Student: The target is TATA-box-binding protein-associated factor RNA polymerase I subunit B from Plakobranchus ocellatus, or possibly one domain of it: MDQLRQPPELDFSSTYGLAERWRKWKQSMQLYLDLAMKAKSDEEKCSAFLYLIATEGREIFNTFNLDEQKLQNLIDAFDNYCKPKENITVKKSNENRNI

The starting design is a 78-residue minibinder: SMIETIRRFLEALRSIDDPEEYEEAVDRFFDLLQEAKDSIDEMRRAGASEEAVERLEDELAELLEEAFHIHPELNAAQ

Predicted starting complex, target first:
């Protein structure tokens, strides 16, 4: 095969390097949506996003409980998920109780 | 031109056999696409005609699609 492959699936199995892998994957995805799918609706772009982020990404998406499924909300949710974790003891609990 | 620079880079990508070299080149290819997209957005903001801007965006989209062969069959698959 002499052509480039689709963007590789984003690997969520390790948090090491996840933020950097997400940054690169997001760049390629946003360019694809903005150029190749520029005439498509937000809903169609969301479907493309979820298809290309593959099975593990979709399972993570299902944990987000988003109020609205908009492309920007998907991107923001994954930005938050993939950002470096604070150095705290995390035992399946959140500590978002301010404001 | 920025389009021709990207086209030459895309052709060079097809010759890279080393996996690490290939991955770095792909990263740079997307950086070049982003720079071109940013330039087009600047042209639009500076008052370039929508026709001229759309023509350039279509050229970038063709390069991207050629590189990926991304299928738009998100809902059509069984």
């Amino acid at each position: 095969m002499d052509q480039l492959r689709q963007p590789p699936e984003l690997d969520f199995s390790s948090t090491y390097g996840l933020a950097e892998r997400w940054r690169k994957w997001k760049q390629s995805m946003q360019l694809y949506l903005d150029l190749a799918m520029k005439a498509k609706s937000d809903e169609e772009k969301c479907s493309a996003f979820l298809y290309l982020i593959a099975t593990e990404g979709r399972e993570i998406f299902n944990t987000f409980n988003l109020d609205e499924q908009k492309l920007q909300n998907l991107i923001d949710a994954f930005d938050n998920y993939c950002k470096p974790k604070e150095n705290i003891t995390v035992k399946k609990s959140n500590e978002n109780r301010n404001i | 031109s920025m389009i021709e620079t990207i086209r030459r880079f895309l052709e060079a990508l097809r010759s890279i056999d080393d996996p690490e070299e290939y991955e770095e080149a792909v990263d740079r290819f997307f950086d070049l696409l982003q720079e071109a997209k940013d330039s087009i957005d600047e042209m639009r903001r500076a008052g370039a005609s929508e026709e001229a801007v759309e023509r350039l965006e279509d050229e970038l989209a063709e390069l991207l699609e050629e590189a990926f062969h991304i299928h738009p069959e998100l809902n059509a698959a069984q």

Where do they meet?

Tutor: Along the target's helical stretch from Lys24 to Ala36, at loop residue Lys38, and on a loop near its N-terminus. The binder's second and third helices supply most contacts. All structures and outcomes here are model predictions, not measurements, and real binding may differ.

Student: What do p.Phe30Glu and p.Leu64Phe do to the binder?

Tutor: Together they give a large predicted loss. In the parent, the best design so far, Phe30 rests against target Ser28 and Leu64 against target Tyr32. The mutant has no reliable placement; either the new charge or the added bulk could be responsible.

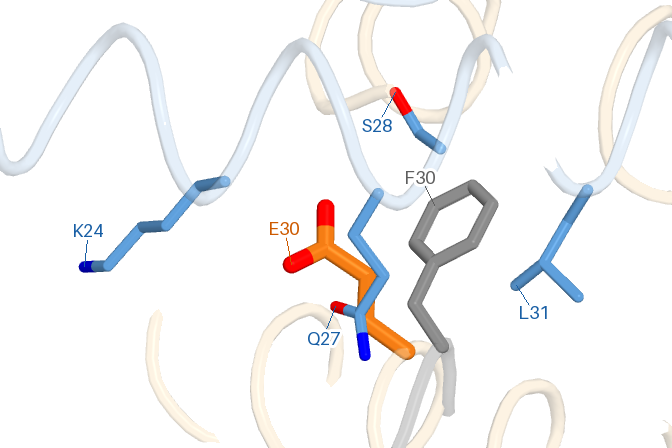
Position 30 in p.Phe30Glu, overlaid on the parent's pose near target Lys24, Gln27, Ser28 and Leu31, with the old side chain gray, the new orange and the target blue. Dashes in these pictures mark polar contacts in a single prediction; the text counts only contacts that most of the models share.

Student: And p.Lys37Tyr with p.Asn75Tyr?

Tutor: They are expected to hurt badly. Lys37 lies against target Leu35, while Asn75 has no lasting contact. With both rings added, the docking becomes uncertain, leaving the cause unclear.

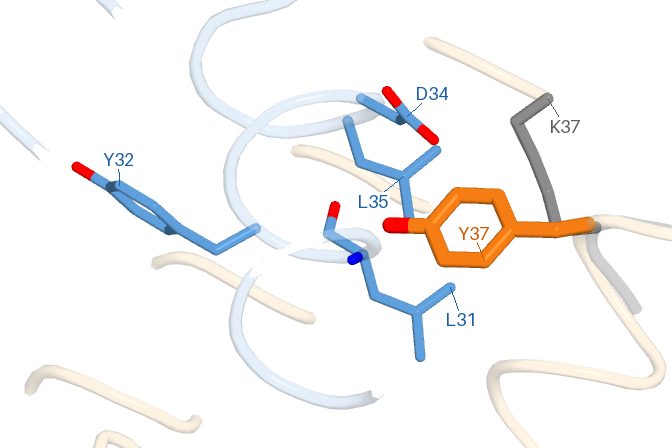
The p.Lys37Tyr substitution on the parent's pose, near target Leu31, Tyr32, Asp34 and Leu35.

Student: What about p.Leu33Trp with p.Leu64Tyr?

Tutor: These are predicted to weaken binding greatly. Leu33 only grazes target Leu31, and Leu64 meets target Tyr32. No dependable pose emerges, perhaps because bulky rings crowd the helices.

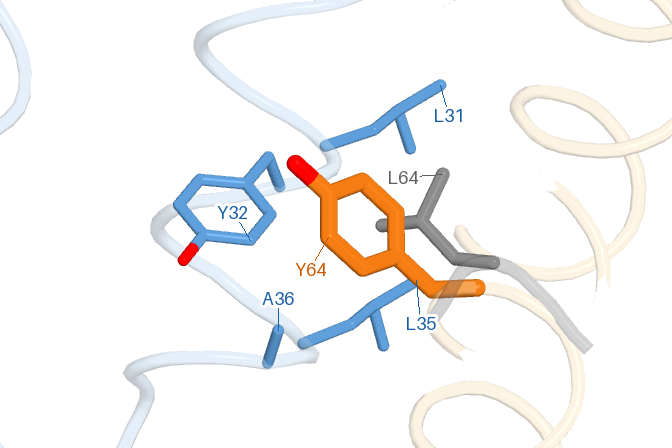
The p.Leu64Tyr substitution on the parent's pose, near target Leu31, Tyr32, Leu35 and Ala36.

Student: What happens with p.Ala67Gly?

Tutor: Predicted binding is about unchanged, so the parent stays. Removing the methyl group ends this position's contact with target Leu4. The binder shifts, losing other contacts while its Phe68 reaches target Tyr32, which may compensate.

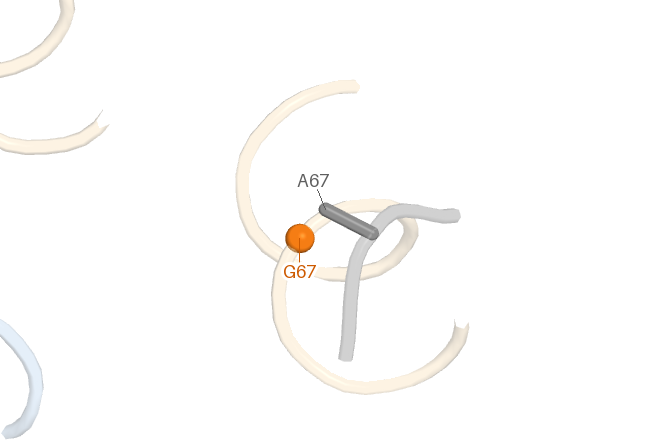
The p.Ala67Gly substitution, with the parent overlaid on the new pose.

Student: How does p.Lys37Arg fare?

Tutor: It is a predicted loss. Arg37 trades target Leu35 for Leu31 and a salt bridge with Asp34. But the binder moves, and its Phe68 leaves target Gln6 and Pro7, while its Leu13 leaves target Leu4. Those losses may outweigh the new charge pair.

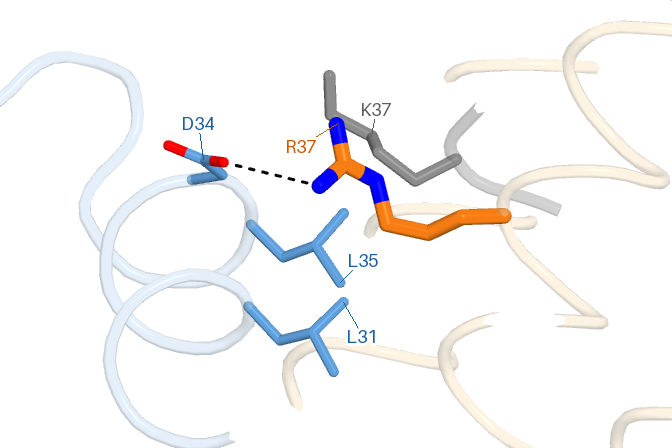
The p.Lys37Arg substitution beside target Leu31, Asp34 and Leu35.

Student: And p.Glu54Phe?

Tutor: Expect it to hurt severely. Glu54 only brushes target Lys38, yet the mutant has no convincing pose. An acid may suit that positive neighborhood better than an oily ring, though so faint a contact hardly explains the drop.

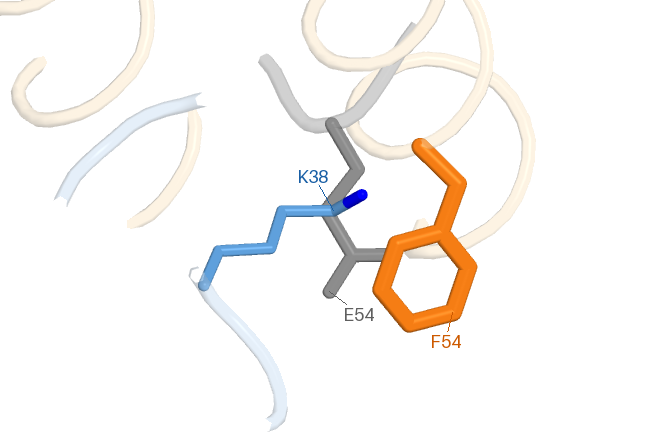
The p.Glu54Phe substitution near target Lys38.

Student: What of p.Val26Thr with p.Leu64Lys?

Tutor: A large predicted loss, with no trustworthy placement. Val26 skims target Leu4, and Leu64 sits against target Tyr32; both become more polar. Every replacement of Leu64 fares badly, suggesting leucine fits well, but each comes with a second substitution.

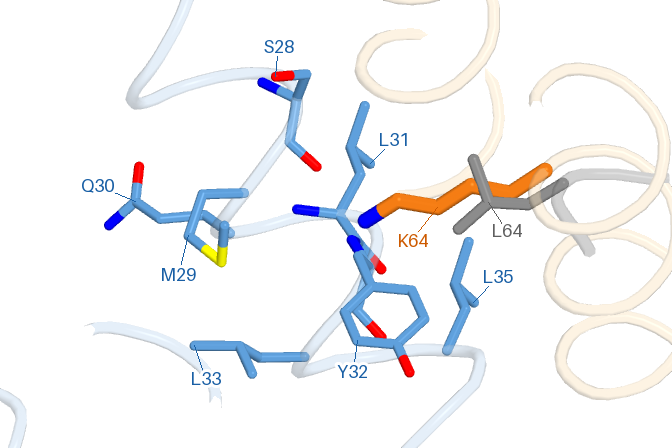
The p.Leu64Lys substitution on the parent's pose, near target Ser28, Leu31, Tyr32 and Leu35.

Student: Then p.Leu13Asp with p.Phe30Gln?

Tutor: Binding is predicted to weaken sharply. Polar groups replace the hydrophobic ones meeting target Leu4 and Ser28, and no clear pose remains. They might also loosen the binder's own core.

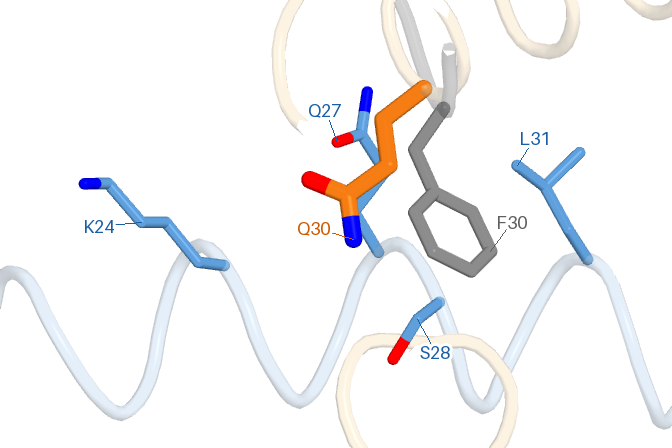
The p.Phe30Gln substitution on the parent's pose, near target Lys24, Gln27, Ser28 and Leu31.

Student: And p.Leu13Glu with p.Glu54Lys?

Tutor: That pair is expected to hurt. Position 13 lets go of target Leu4, position 54 no longer brushes target Lys38, and the shifted binder loses its Asp58 salt bridge to that lysine. Charge repulsion from Lys54 is plausible, but is not isolated.

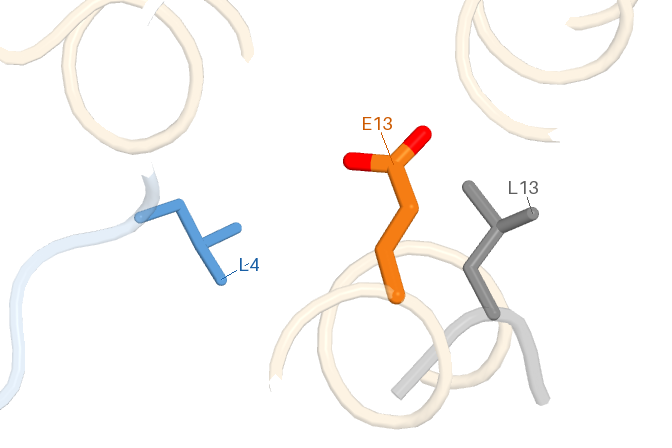
The p.Leu13Glu substitution near target Leu4.

Student: How about p.Glu57Asp with p.Ile70Val?

Tutor: The predicted loss is large. Glu57 touches target Leu35 and pairs with Lys38; Ile70 nestles among target Gln6, Pro7, Tyr32 and Leu52. Each loses one carbon, and perhaps the reach it needs, since the mutant finds no settled position.

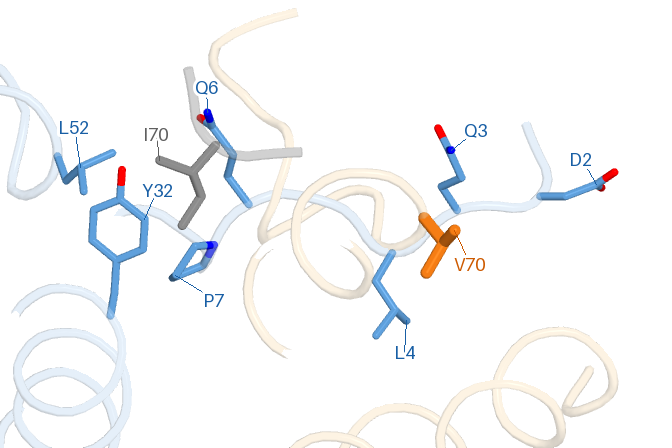
The p.Ile70Val substitution on the parent's pose, near target Gln6, Pro7, Tyr32 and Leu52.

Student: What does p.Leu60Ile do?

Tutor: It is predicted to weaken binding. Both side chains contact target Leu35, and binder Phe68 even gains contacts as the pose shifts, so contacts don't explain it. Isoleucine's branching near the backbone may suit this helix less.

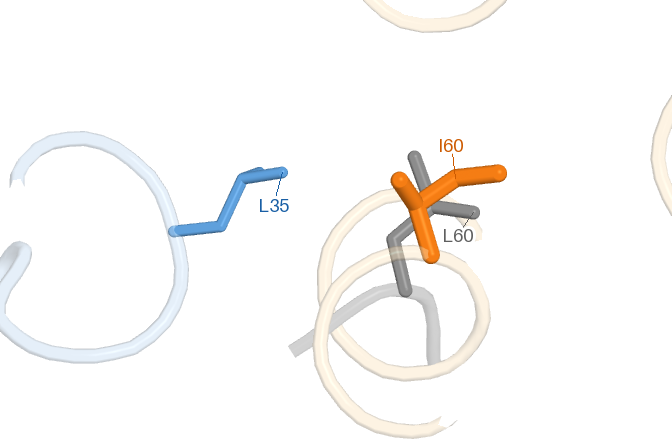
The p.Leu60Ile substitution beside target Leu35.

Student: What about p.His69Tyr with p.Pro72His?

Tutor: They bring a large predicted gain, and this mutant becomes the parent. His69 only grazed target Gln6, and Pro72 had no stable contact. Now Tyr69 lies against target Leu4, with a hydrogen bond between their backbones. His72 hydrogen-bonds to the backbone of target Gln3 and Gln6 and touches Gln3, Leu4 and Pro8. The binder shifts, giving up some contacts, while its Glu65 and Phe68 reach target Arg5. Gripping this loop probably drives the gain, though neither substitution can take sole credit.

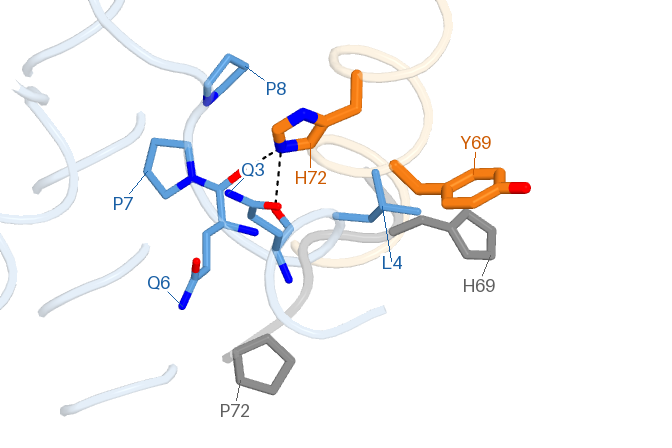
The p.His69Tyr and p.Pro72His substitutions, with the earlier binder overlaid on the new pose, near target Gln3, Leu4, Gln6, Pro7 and Pro8.

Student: And p.Thr5Arg with p.Asp41Glu?

Tutor: They are predicted to make little difference and are not kept. Neither binder position holds a contact with the target before or after, which may explain the tolerance.

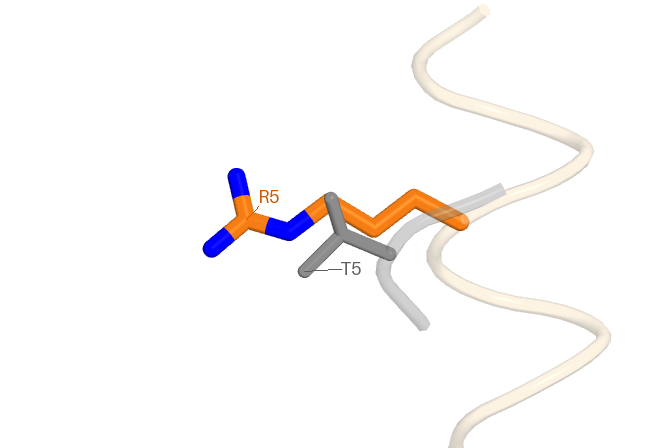
The p.Thr5Arg substitution in the binder.

Student: What happens with p.Phe30Met?

Tutor: It is expected to help, and is carried forward. Phe30 pressed on target Ser28, whereas Met30 only skims Gln27, Ser28 and Leu31. Elsewhere, binder Glu54 gains a backbone hydrogen bond with target Lys38, Glu57 settles against that lysine, and Ala61 meets target Ala36. A flexible but still hydrophobic side chain may let the helices seat better.

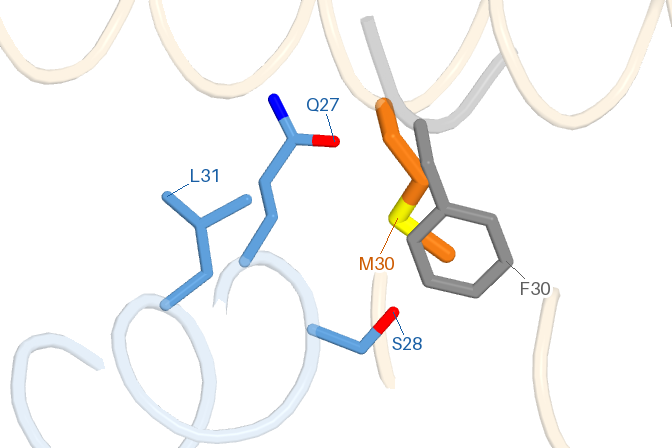
The p.Phe30Met substitution beside target Gln27, Ser28 and Leu31.

Student: And p.Glu57Gln?

Tutor: The prediction is essentially level, so the parent stands. Gln57 loses the salt bridge with target Lys38 but still lies against it and Leu35. Binder Lys37 meanwhile leaves target Leu35 and pairs with Asp34. Length may matter more than charge at 57.

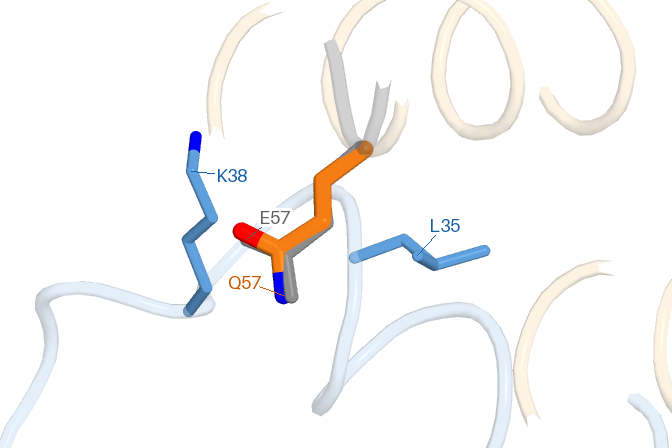
The p.Glu57Gln substitution beside target Leu35 and Lys38.

Student: How do p.Leu33Ala and p.His72Lys fare?

Tutor: They are expected to hurt greatly. Position 33 grazes target Leu31 either way. Lys72, however, only skims the loop, losing histidine's packing against target Leu4 and Pro8 and its hydrogen bond to the Gln6 backbone. That is the likelier cause, though Ala33 could also weaken the binder's core.

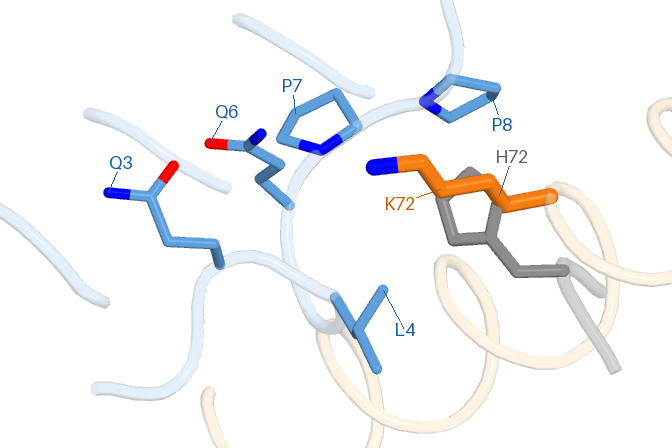
The p.His72Lys substitution near target Gln3, Leu4, Gln6, Pro7 and Pro8.

Student: What about p.Tyr22Phe with p.Glu57Gln?

Tutor: This is a predicted gain, and both enter the parent. Gln57 again keeps target Leu35 and Lys38 without the salt bridge. Since it was neutral alone, removing the hydroxyl at 22 seems to make the difference, at least alongside Gln57. Neither Tyr22 nor Phe22 steadily touches the target in these designs, so contacts don't say why.

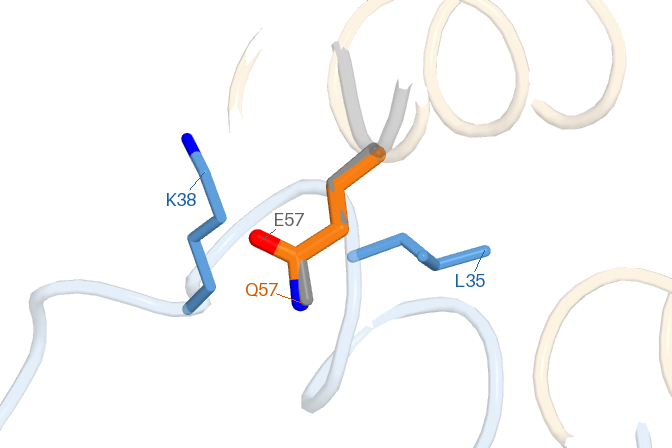
The p.Glu57Gln substitution beside target Leu35 and Lys38.

Student: And p.Leu33Lys with p.Lys37Met?

Tutor: They are predicted to weaken binding drastically. In the parent, both positions contact target Leu31, and Lys37 forms a salt bridge with target Asp34. The mutant cannot be placed reliably; a charge beside that leucine, the missing charge pair, or both could be responsible.

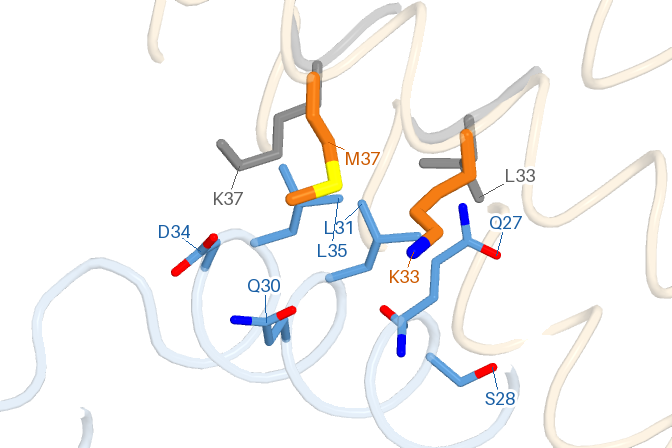
The p.Leu33Lys and p.Lys37Met substitutions on the parent's pose, near target Leu31, Asp34 and Leu35.

Student: Which design comes out best overall?

Tutor: The one carrying p.Tyr22Phe, p.Phe30Met, p.Glu57Gln, p.His69Tyr and p.Pro72His, a large predicted gain over the start, with a confidently modelled interface: SMIETIRRFLEALRSIDDPEEFEEAVDRFMDLLQEAKDSIDEMRRAGASEEAVERLQDELAELLEEAFYIHHELNAAQ

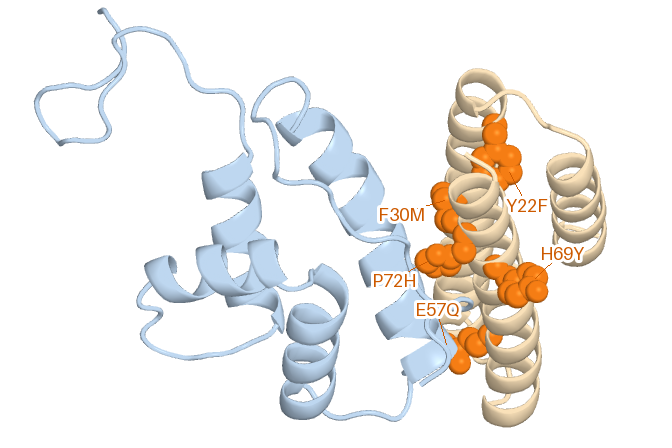
The final complex, with the target pale blue, the binder pale orange and side chains differing from the start as orange spheres.

Student: So what does this target want from a binder?

Tutor: The predictions favor a grip on its loop from Gln3 to Pro8, using rings and backbone hydrogen bonds. Binder Tyr69 and His72 provide these, while Phe68 spans the loop and the target's helix.

They also favor aliphatic side chains, binder Leu33, Leu60, Ala61 and Leu64, against target Leu31, Tyr32, Leu35 and Ala36. Flexible Met suits binder position 30, Glu or Gln suits 57, and Phe suits 22 alongside Gln57.

Polar partners surround this patch: binder Asp27 meets target Lys24, Asp31 meets target Gln27, Lys37 meets target Asp34, Asp58 meets target Lys38, and Glu62 and Glu65 meet target Arg5.

The predictions disfavor Arg at binder position 37, Phe at 54 and Ile at 60. Less certainly, because the substitutions come in pairs, they argue against polar residues at 13 and 30, rings or charge at 33 and 64, shortening 57 and 70, and Lys at 72.